# Mutating an antibody Fv against a Vibrio aminotransferase

The target was an aminotransferase class III-fold pyridoxal phosphate-dependent enzyme from Vibrio, possibly one domain of it.

Target (residues unprefixed): CGGYAVCFMHGPTFMGNPLACAVATASLELIEQGDWQQQTQQIEMLFSELLPKLEEYDLVKNTRWLGAIGVVETHRPVNMETIQALFVEHGVWIRPFGNLIYMMPPFISKPEDIEKLINAIDAALQRKDCFAS

Starting Fv (heavy chain H:, light chain L:, each numbered sequentially): VH: EVQLQESGPSLVKPSQTLSLTCSVTGDPSKRFERSWIRKFPGNKLEYMGYISYDNKTDYHPSLKSRISITRDTSKNQYYLQLNSVTTEDTATYYCASMMVPVWGAGTTVTVSS VL: DIVLTQSPATLSVTPGDSVSLSCRASQSIDDDLHWYQQKSHESPRLLIKYADELSSGIPSRFSGSGSGTDFTLSINSVETEDFGMYFCQQDDDLLLTFGGGTKLEIK

Here is the predicted structure of the unmutated complex.
Amino acid sequence: CGGYAVCFMHGPTFMGNPLACAVATASLELIEQGDWQQQTQQIEMLFSELLPKLEEYDLVKNTRWLGAIGVVETHRPVNMETIQALFVEHGVWIRPFGNLIYMMPPFISKPEDIEKLINAIDAALQRKDCFAS
Amino acid sequence: EVQLQESGPSLVKPSQTLSLTCSVTGDPSKRFERSWIRKFPGNKLEYMGYISYDNKTDYHPSLKSRISITRDTSKNQYYLQLNSVTTEDTATYYCASMMVPVWGAGTTVTVSS
Amino acid sequence: DIVLTQSPATLSVTPGDSVSLSCRASQSIDDDLHWYQQKSHESPRLLIKYADELSSGIPSRFSGSGSGTDFTLSINSVETEDFGMYFCQQDDDLLLTFGGGTKLEIK
């Protein structure tokens, strides 16, 4: 078996199978065409519209985002027990860390899913016991 | 934009109950906590207490025996009741959300016979 | 209760002067100290949050400093619109308290 020295295996190998090559080529084309860029841009636009509104609360030091990652930074650390219970009540998975509330929604998230996350954080910011020591 | 407006009587007799209403507009979430704060003659401010959107309350210890803060979500209104008032309860009463903050315009209540 | 003591009770100044207002807490409150302005017949207006952070829309002539127990509000070049009452307020615990106020008045 000669030919391609590394991964192009001639003879009975995967590399010589026309169907396997077609599937690999189609997979590469899907990755190259990836909806993830458009999806992350859509999430980023929603964060850019919604997160800054949370800054009207005194407790919020700043908000920031990069792609599908959103962050709310607060002046006081979260009360983990209280804030996690509130997030469960709102049906969202948000994991705060100290003074930071991170959001990393799936790329397929719809606008209403993003709004649900923001509404849960908004609700937490209105409760003194979510941030009390 | 959230706006708060206090309403109620401007004169209350001693030993009666002071009842005030805070009407809220521009709050589609209806989740803002509401605090009552009063300003006495002489410019002293006193935090009276609050109610959260999940109906948890916390009151100033000196008022606990005679204060009640409640709400009606369907009307987007918040209420202060202060029982057994005396002339020392004469003040301007504000509703506010201290987490923003946003303050109402205030309503002056005089307690006098 | 956390007691906030403001001084002086009254400050008489001419527009253009620079002034400092003091607020002292009865126990350490870290930076959980906020400054309000209240003019006659108006609601209180937040100036400074968390000791030194300027609230949105507040002119840069206002600034705050301090931590722990001693806090200062500074006004660089007082303008005629700045006269009124100034209060500090703490929220280090659930029972919020206010200072007794400093009246800033025209000399």
């Amino acid at each position: 078996c000669g030919g391609y020295a590394v991964c192009f295996m001639h003879g009975p190998t995967f590399m010589g199978n026309p169907l396997a090559c077609a599937v690999a080529t189609a997979s590469l084309e899907l990755i190259e065409q990836g909806d993830w860029q458009q999806q992350t841009q859509q999430i980023e636009m929603l964060f850019s519209e919604l997160l800054p509104k949370l800054e009207e609360y005194d407790l919020v030091k700043n908000t920031r985002w990069l792609g599908a990652i959103g962050v709310v930074e607060t002046h006081r650390p979260v009360n983990m027990e209280t804030i996690q219970a509130l997030f469960v009540e709102h049906g969202v998975w948000i994991r705060p860390f100290g003074n930071l509330i991170y959001m990393m929604p799936p790329f397929i998230s719809k606008p209403e899913d993003i709004e649900k996350l923001i509404n849960a954080i908004d609700a937490a910011l209105q409760r003194k016991d979510c941030f009390a020591s | 934009e959230v706006q708060l407006q206090e309403s109620g009587p401007s004169l209350v007799k001693p030993s009666q109950t002071l009842s005030l209403t805070c009407s809220v507009t521009g709050d589609p979430s209806k989740r803002f906590e509401r605090s009552w704060i009063r300003k006495f003659p002489g410019n002293k401010l006193e935090y009276m207490g609050y109610i959260s959107y999940d109906n948890k309350t916390d009151y100033h210890p000196s008022l606990k025996s005679r204060i009640s803060i409640t709400r009606d979500t369907s009307k987007n209104q918040y209420y202060l009741q202060l029982n057994s008032v005396t002339t020392e309860d004469t003040a301007t009463y504000y509703c506010a959300s201290m987490m923003v903050p946003v303050w109402g315009a205030g309503t002056t209540v005089t307690v006098s016979s | 209760d956390i007691v906030l003591t403001q001084s002086p009770a009254t400050l008489s100044v001419t527009p253009g002067d620079s002034v400092s207002l003091s607020c002292r807490a009865s126990q350490s409150i870290d930076d959980d100290l906020h400054w309000y302005q209240q003019k006659s017949h108006e609601s209180p207006r937040l100036l400074i949050k968390y000791a030194d952070e300027l609230s949105s829309g507040i002119p840069s002539r206002f600034s705050g400093s301090g931590s722990g127990t001693d806090f200062t509000l500074s006004i660089n070049s007082v303008e005629t619109e700045d006269f009124g009452m100034y209060f500090c307020q703490q929220d280090d615990d659930l029972l919020l308290t206010f200072g007794g106020g400093t009246k800033l008045e025209i000399k």

All structures and outcomes here were computed, and none was confirmed by experiment.

## Round 1: L:Y50L

The L:Y50L variant was dropped, as it was predicted to bind far worse than the starting design, the first baseline. L:Tyr50, in CDR-L2, had rested against the target's loop residues Asp58, Leu59 and His75. With leucine, no reliable complex emerged, suggesting that hydrophobicity alone could not replace tyrosine.

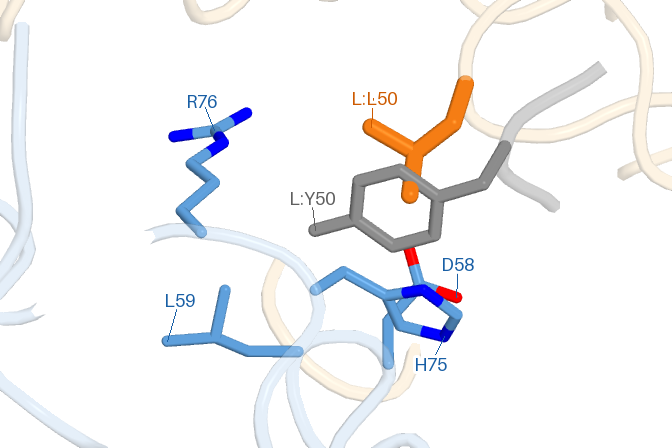
L:Y50L near Asp58, Leu59, His75 and Arg76, with the old side chain gray, the new one orange and the target's residues blue. Only one of the repeated predictions is pictured each time, with dashes for its possible hydrogen bonds; the description keeps to bonds found in a majority of the models.

## Round 2: H:V100I/L:D32S/L:D91M

This variant was predicted to bind about as strongly as the baseline, which stayed. In CDR-H3, H:Ile100 kept valine's backbone hydrogen bond to Asp58 and added packing on Glu56 and Tyr57. Both light-chain mutations removed salt bridges to Arg76, but L:Asp30 formed a new one. Gains and losses may have canceled.

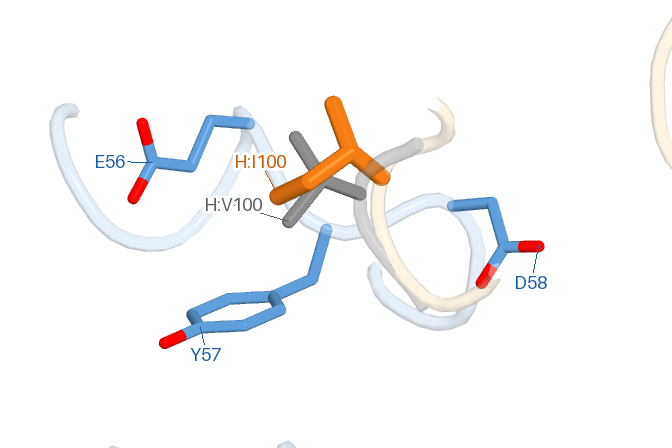
H:V100I beside Glu56, Tyr57 and Asp58.

## Round 3: L:D91Q

Under L:D91Q, predicted binding was worse. L:Asp91, in CDR-L3, had held Arg76 through a salt bridge and a backbone hydrogen bond, whereas neutral glutamine only grazed Asp58. L:Asp92 picked up a bridge to Arg76, apparently without making up the loss.

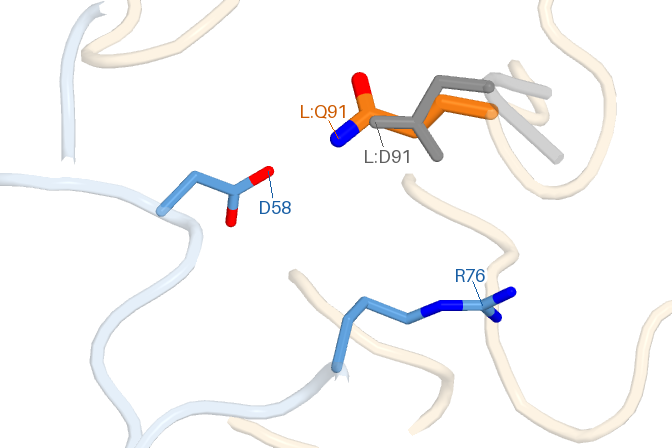
L:D91Q with Asp58 and Arg76.

## Round 4: H:R31L/H:R34I/H:N55D

Compared with the baseline, this binder showed essentially no change in predicted affinity and was not kept. H:Arg31 in CDR-H1 had only brushed the target around Asp122 and Gln126, and leucine also made little contact. The other two positions had no lasting contacts before or after. Nearby, H:Lys30 gained a salt bridge to Asp122 while H:Tyr53 lost some packing.

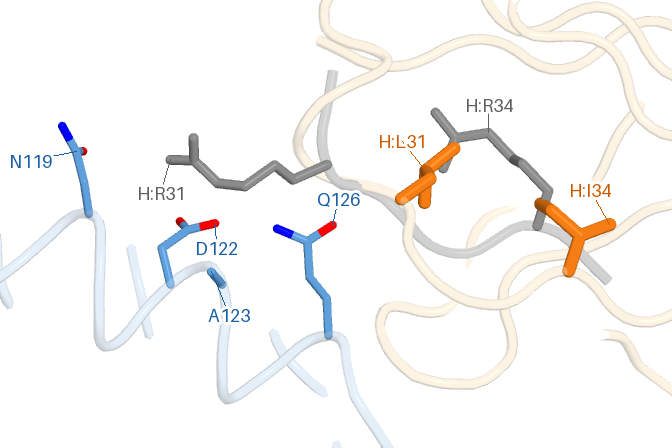
H:R31L/H:R34I with Asn119, Asp122, Ala123 and Gln126.

## Round 5: H:S52Q/L:D32S

The H:S52Q/L:D32S variant was a keeper, predicted to bind better, and became the baseline. H:Ser52 in CDR-H2 had made no lasting contact, but the longer glutamine packed on Arg127 and hydrogen-bonded to the backbone of Lys128. In CDR-L1, L:Ser32 replaced a salt bridge to Arg76 with a hydrogen bond. Glutamine's reach was a plausible benefit, although neither mutation was tested alone.

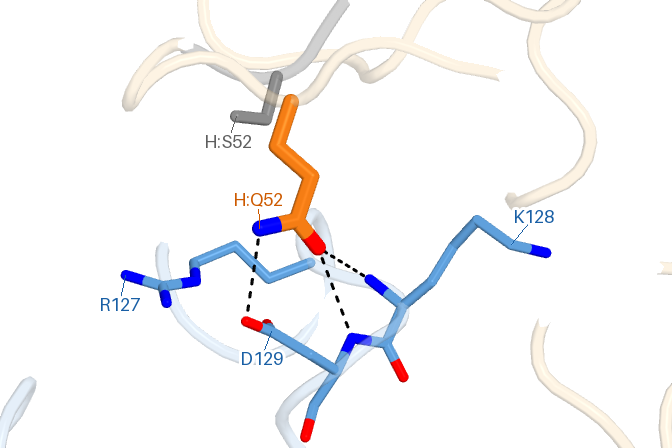
H:S52Q beside Arg127, Lys128 and Asp129.

## Round 6: L:S32D/L:Y50F

This variant was predicted to bind far less strongly than the baseline. L:Asp32 restored its salt bridge to Arg76, and L:Phe50 covered the same three residues as tyrosine. Across the interface, however, H:Arg31 and H:Tyr53 lost hydrogen bonds. Tyrosine's hydroxyl may have mattered, but the simultaneous reversion left the cause uncertain.

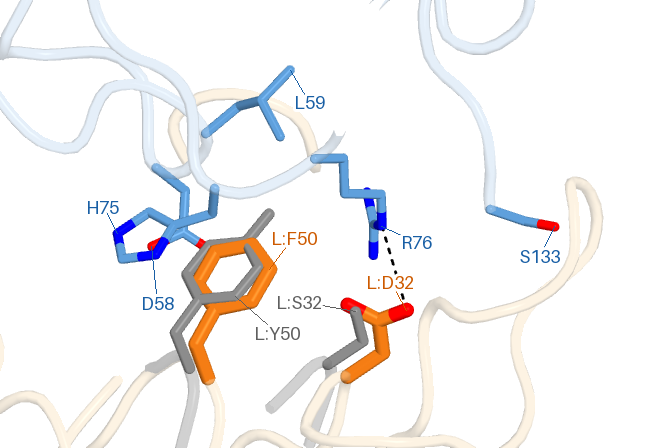
L:S32D/L:Y50F with Asp58, Leu59, His75, Arg76 and Ser133.

## Round 7: L:L94K

With L:L94K, modelled binding was worse. L:Leu94 in CDR-L3 had packed on Lys128 and Ala132 and made a backbone hydrogen bond to Lys128. Lysine kept only glancing contact, perhaps because it put a positive charge beside another where a nonpolar side chain had fitted.

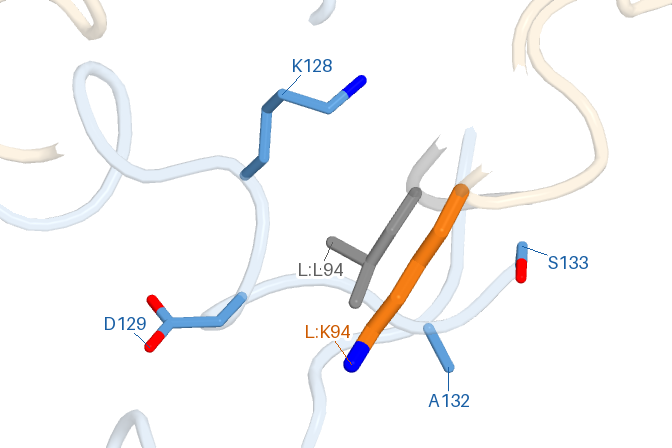
L:L94K near Lys128, Asp129, Ala132 and Ser133.

## Round 8: H:Y53F/L:Y50H/L:L94V

Relative to the baseline, this binder showed a large loss of predicted affinity. Without a hydroxyl, H:Phe53 lost the hydrogen bond to the Ala123 backbone and packed only on Arg127. L:His50 hydrogen-bonded to Asp58 and touched His75 but gave up Leu59. L:Val94 preserved leucine's contacts, making the two tyrosine replacements the likelier causes.

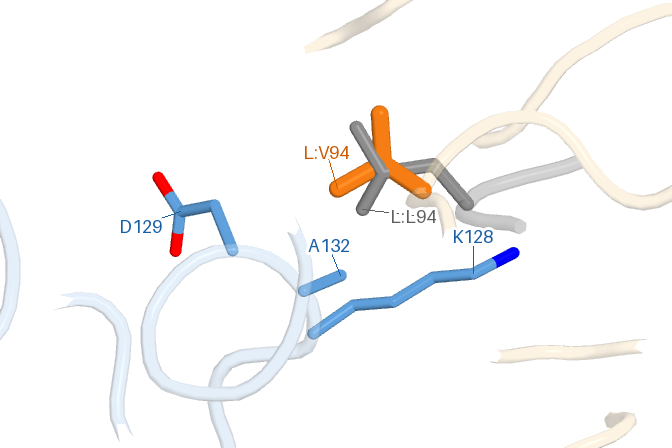
L:L94V beside Lys128, Asp129 and Ala132.

## Round 9: H:Y50K/L:Y50K

The double lysine variant was discarded, with far worse predicted binding. H:Tyr50 in CDR-H2 had packed on Lys128, and L:Tyr50 on Asp58, Leu59 and His75. Replacing both rings with flexible, charged side chains left no dependable binding arrangement, so their effects could not be separated.

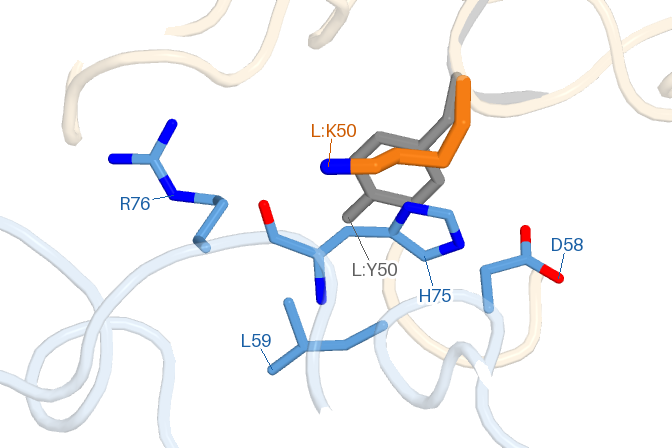
L:Y50K overlaid on the baseline's pose, with Asp58, Leu59, His75 and Arg76.

## Round 10: H:E33R/L:Y50W/L:L94M

This variant was expected to bind much less strongly than the baseline. H:Glu33 in CDR-H1 and L:Leu94 had both lain against Lys128, and L:Tyr50 against its usual loop patch. The variant could not be placed with confidence. Arginine may have repelled Lys128, or tryptophan may have been too bulky.

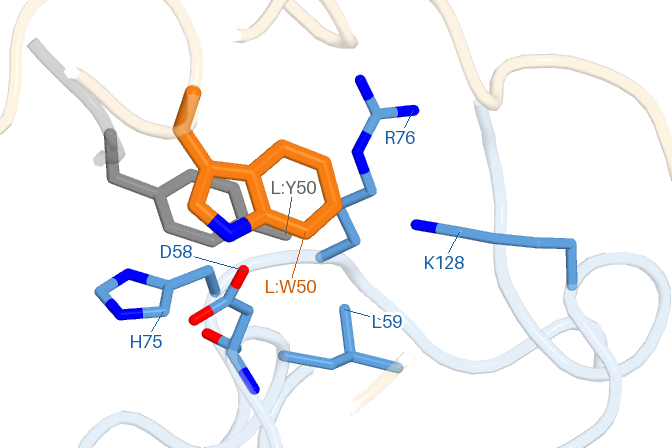
L:Y50W with Asp58, Leu59, His75, Arg76 and Lys128.

## Round 11: L:D31E

Under L:D31E, predicted binding was better, and the variant became the baseline. The mutation lengthened a CDR-L1 side chain by one carbon while keeping its charge. Aspartate had skimmed His75 and glutamate made no consistent contact, so the contacts did not explain the gain.

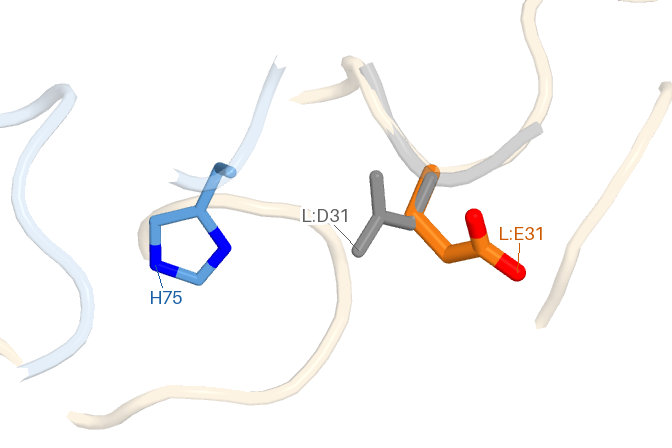
L:D31E near His75.

## Round 12: H:D54E/H:K56N/H:M99Y

Against the baseline, this binder showed a steep fall in predicted affinity. In CDR-H2, H:Asp54 had paired with Arg127 and H:Lys56 with Asp129. Both salt bridges disappeared, and H:Glu54 lay near the like-charged Glu89. H:Tyr99 kept methionine's contacts with Asp58 and Lys128 and added Gln126, so the broken charge pairs seemed the likelier problem.

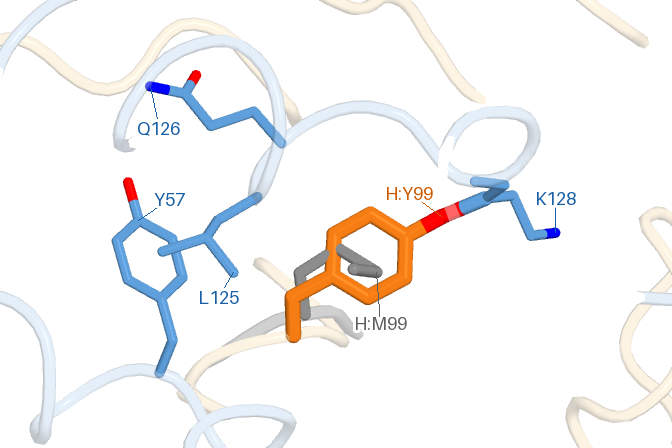
H:M99Y with Tyr57, Leu125, Gln126 and Lys128.

## Round 13: H:E33Y/L:D92Y

The H:E33Y/L:D92Y variant was set aside, predicted to bind far worse. H:Tyr33 lost glutamate's packing on Lys128, and H:Gln52 lost its hydrogen bond to that residue. In CDR-L3, L:Tyr92 kept a backbone hydrogen bond to Arg76 but could not form aspartate's salt bridge. Removing an acid beside each basic residue may have been too costly.

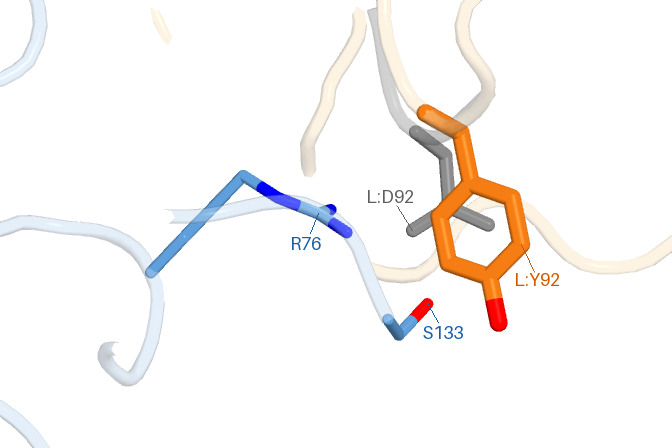
L:D92Y with Arg76 and Ser133.

## Round 14: L:K49E

The L:K49E variant was predicted to bind less strongly than the baseline. L:Lys49, a framework residue, had packed on Asp58. Glutamate lost that contact, plausibly through repulsion, and the antibody shifted, with H:Arg31 leaving Asn119, Ala123 and Gln126 for Tyr57.

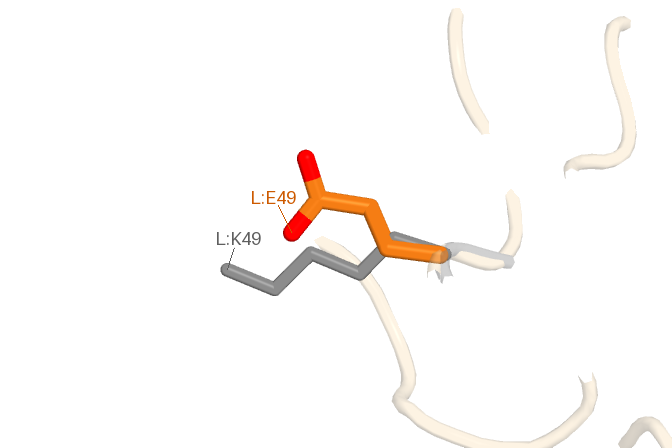
L:K49E with the baseline overlaid on the variant's pose, where no target residue lies close enough to draw.

## Round 15: L:Y50K

With L:Y50K alone, computed binding was far worse. Tyrosine's packing on Asp58, Leu59 and His75 again gave way to an unreliable complex. This mutation was therefore sufficient for a loss like that of round 9, even though Asp58 offered lysine an opposite charge.

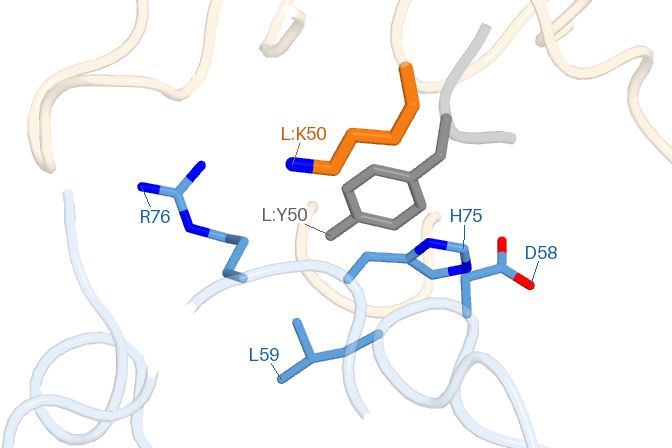
L:Y50K near Asp58, Leu59, His75 and Arg76.

## Round 16: L:D92Y/L:D93T/L:L96D

Compared with the baseline, this CDR-L3 variant showed a gain in predicted affinity and replaced it. L:Tyr92 left Arg76 for a backbone-to-backbone hydrogen bond with Ser133, and L:Thr93 made light contacts where aspartate had made none. L:Asp96 formed a salt bridge to Lys128, which leucine had merely brushed. H:Lys30 also engaged Glu56 and Tyr57, while H:Arg31 lost contacts.

The new bridge was an attractive explanation, but it was not isolated. L:D92Y had also appeared in round 13, so its presence alone did not dictate the outcome.

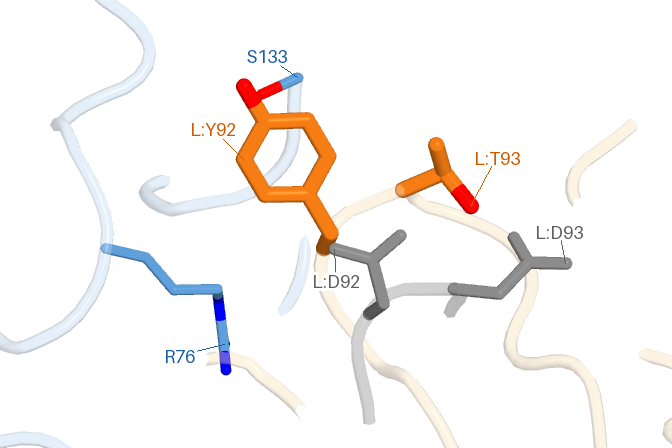
L:D92Y/L:D93T with Arg76 and Ser133.

## Round 17: L:D91H

The L:D91H variant was rejected, with much worse predicted binding. Histidine lost both of aspartate's bonds to Arg76 and only grazed Lys128, while L:Glu31 and L:Ser32 lost their packing on His75 and Arg76. With L:Asp92 already gone, Arg76 may have depended more heavily on L:Asp91. Methionine had been tolerated here in round 2, but alongside other mutations and a substitute bridge.

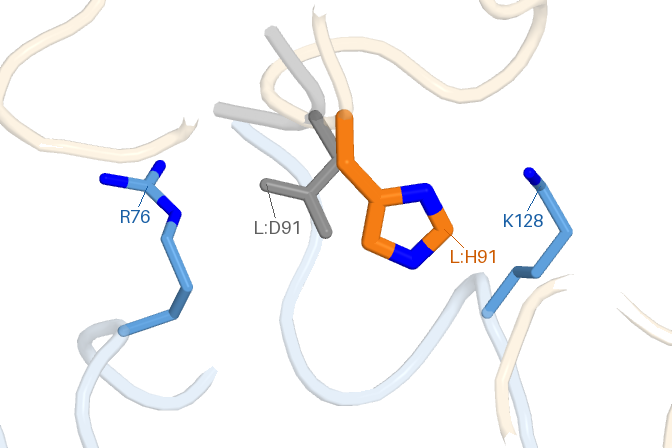
L:D91H with Arg76 and Lys128.

## The final design and what the target favored

The best design came from round 16 and carried H:S52Q/L:D31E/L:D32S/L:D92Y/L:D93T/L:L96D. It was predicted to bind far better than the start, with a confidently modelled interface.

Final Fv: VH: EVQLQESGPSLVKPSQTLSLTCSVTGDPSKRFERSWIRKFPGNKLEYMGYIQYDNKTDYHPSLKSRISITRDTSKNQYYLQLNSVTTEDTATYYCASMMVPVWGAGTTVTVSS VL: DIVLTQSPATLSVTPGDSVSLSCRASQSIDESLHWYQQKSHESPRLLIKYADELSSGIPSRFSGSGSGTDFTLSINSVETEDFGMYFCQQDYTLLDTFGGGTKLEIK

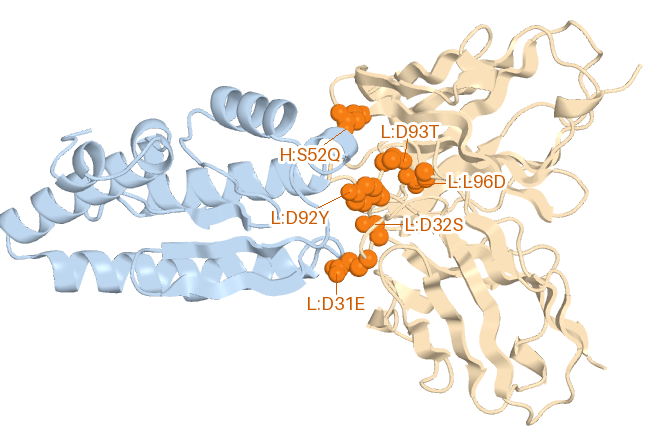
The final complex, with the target pale blue, the binder pale orange and side chains that differ from the start as orange spheres.

On the target's loops, the predictions favored tyrosine at L:50, covering Asp58, Leu59 and His75 and, in the final model, hydrogen-bonding to Arg76. Every variant replacing it fared far worse, though only leucine and lysine were tested alone. They also favored lysine at L:49 for Asp58, aspartate at L:91 for Arg76, and glutamate at L:31, which ended up against His75.

Around Arg127, Lys128 and Asp129, the predictions favored complementary charges at H:Asp54, L:Asp96 and H:Lys56, respectively. H:Gln52 supplied hydrogen bonds, while H:Glu33, H:Tyr50 and nonpolar L:Leu94 packed against Lys128. Most of these preferences rested on combined mutations and were less certain.

The changes to avoid, by these predictions, were replacing L:Tyr50, leaving Arg76 without an acidic partner, and placing like charges beside Asp58 or Lys128.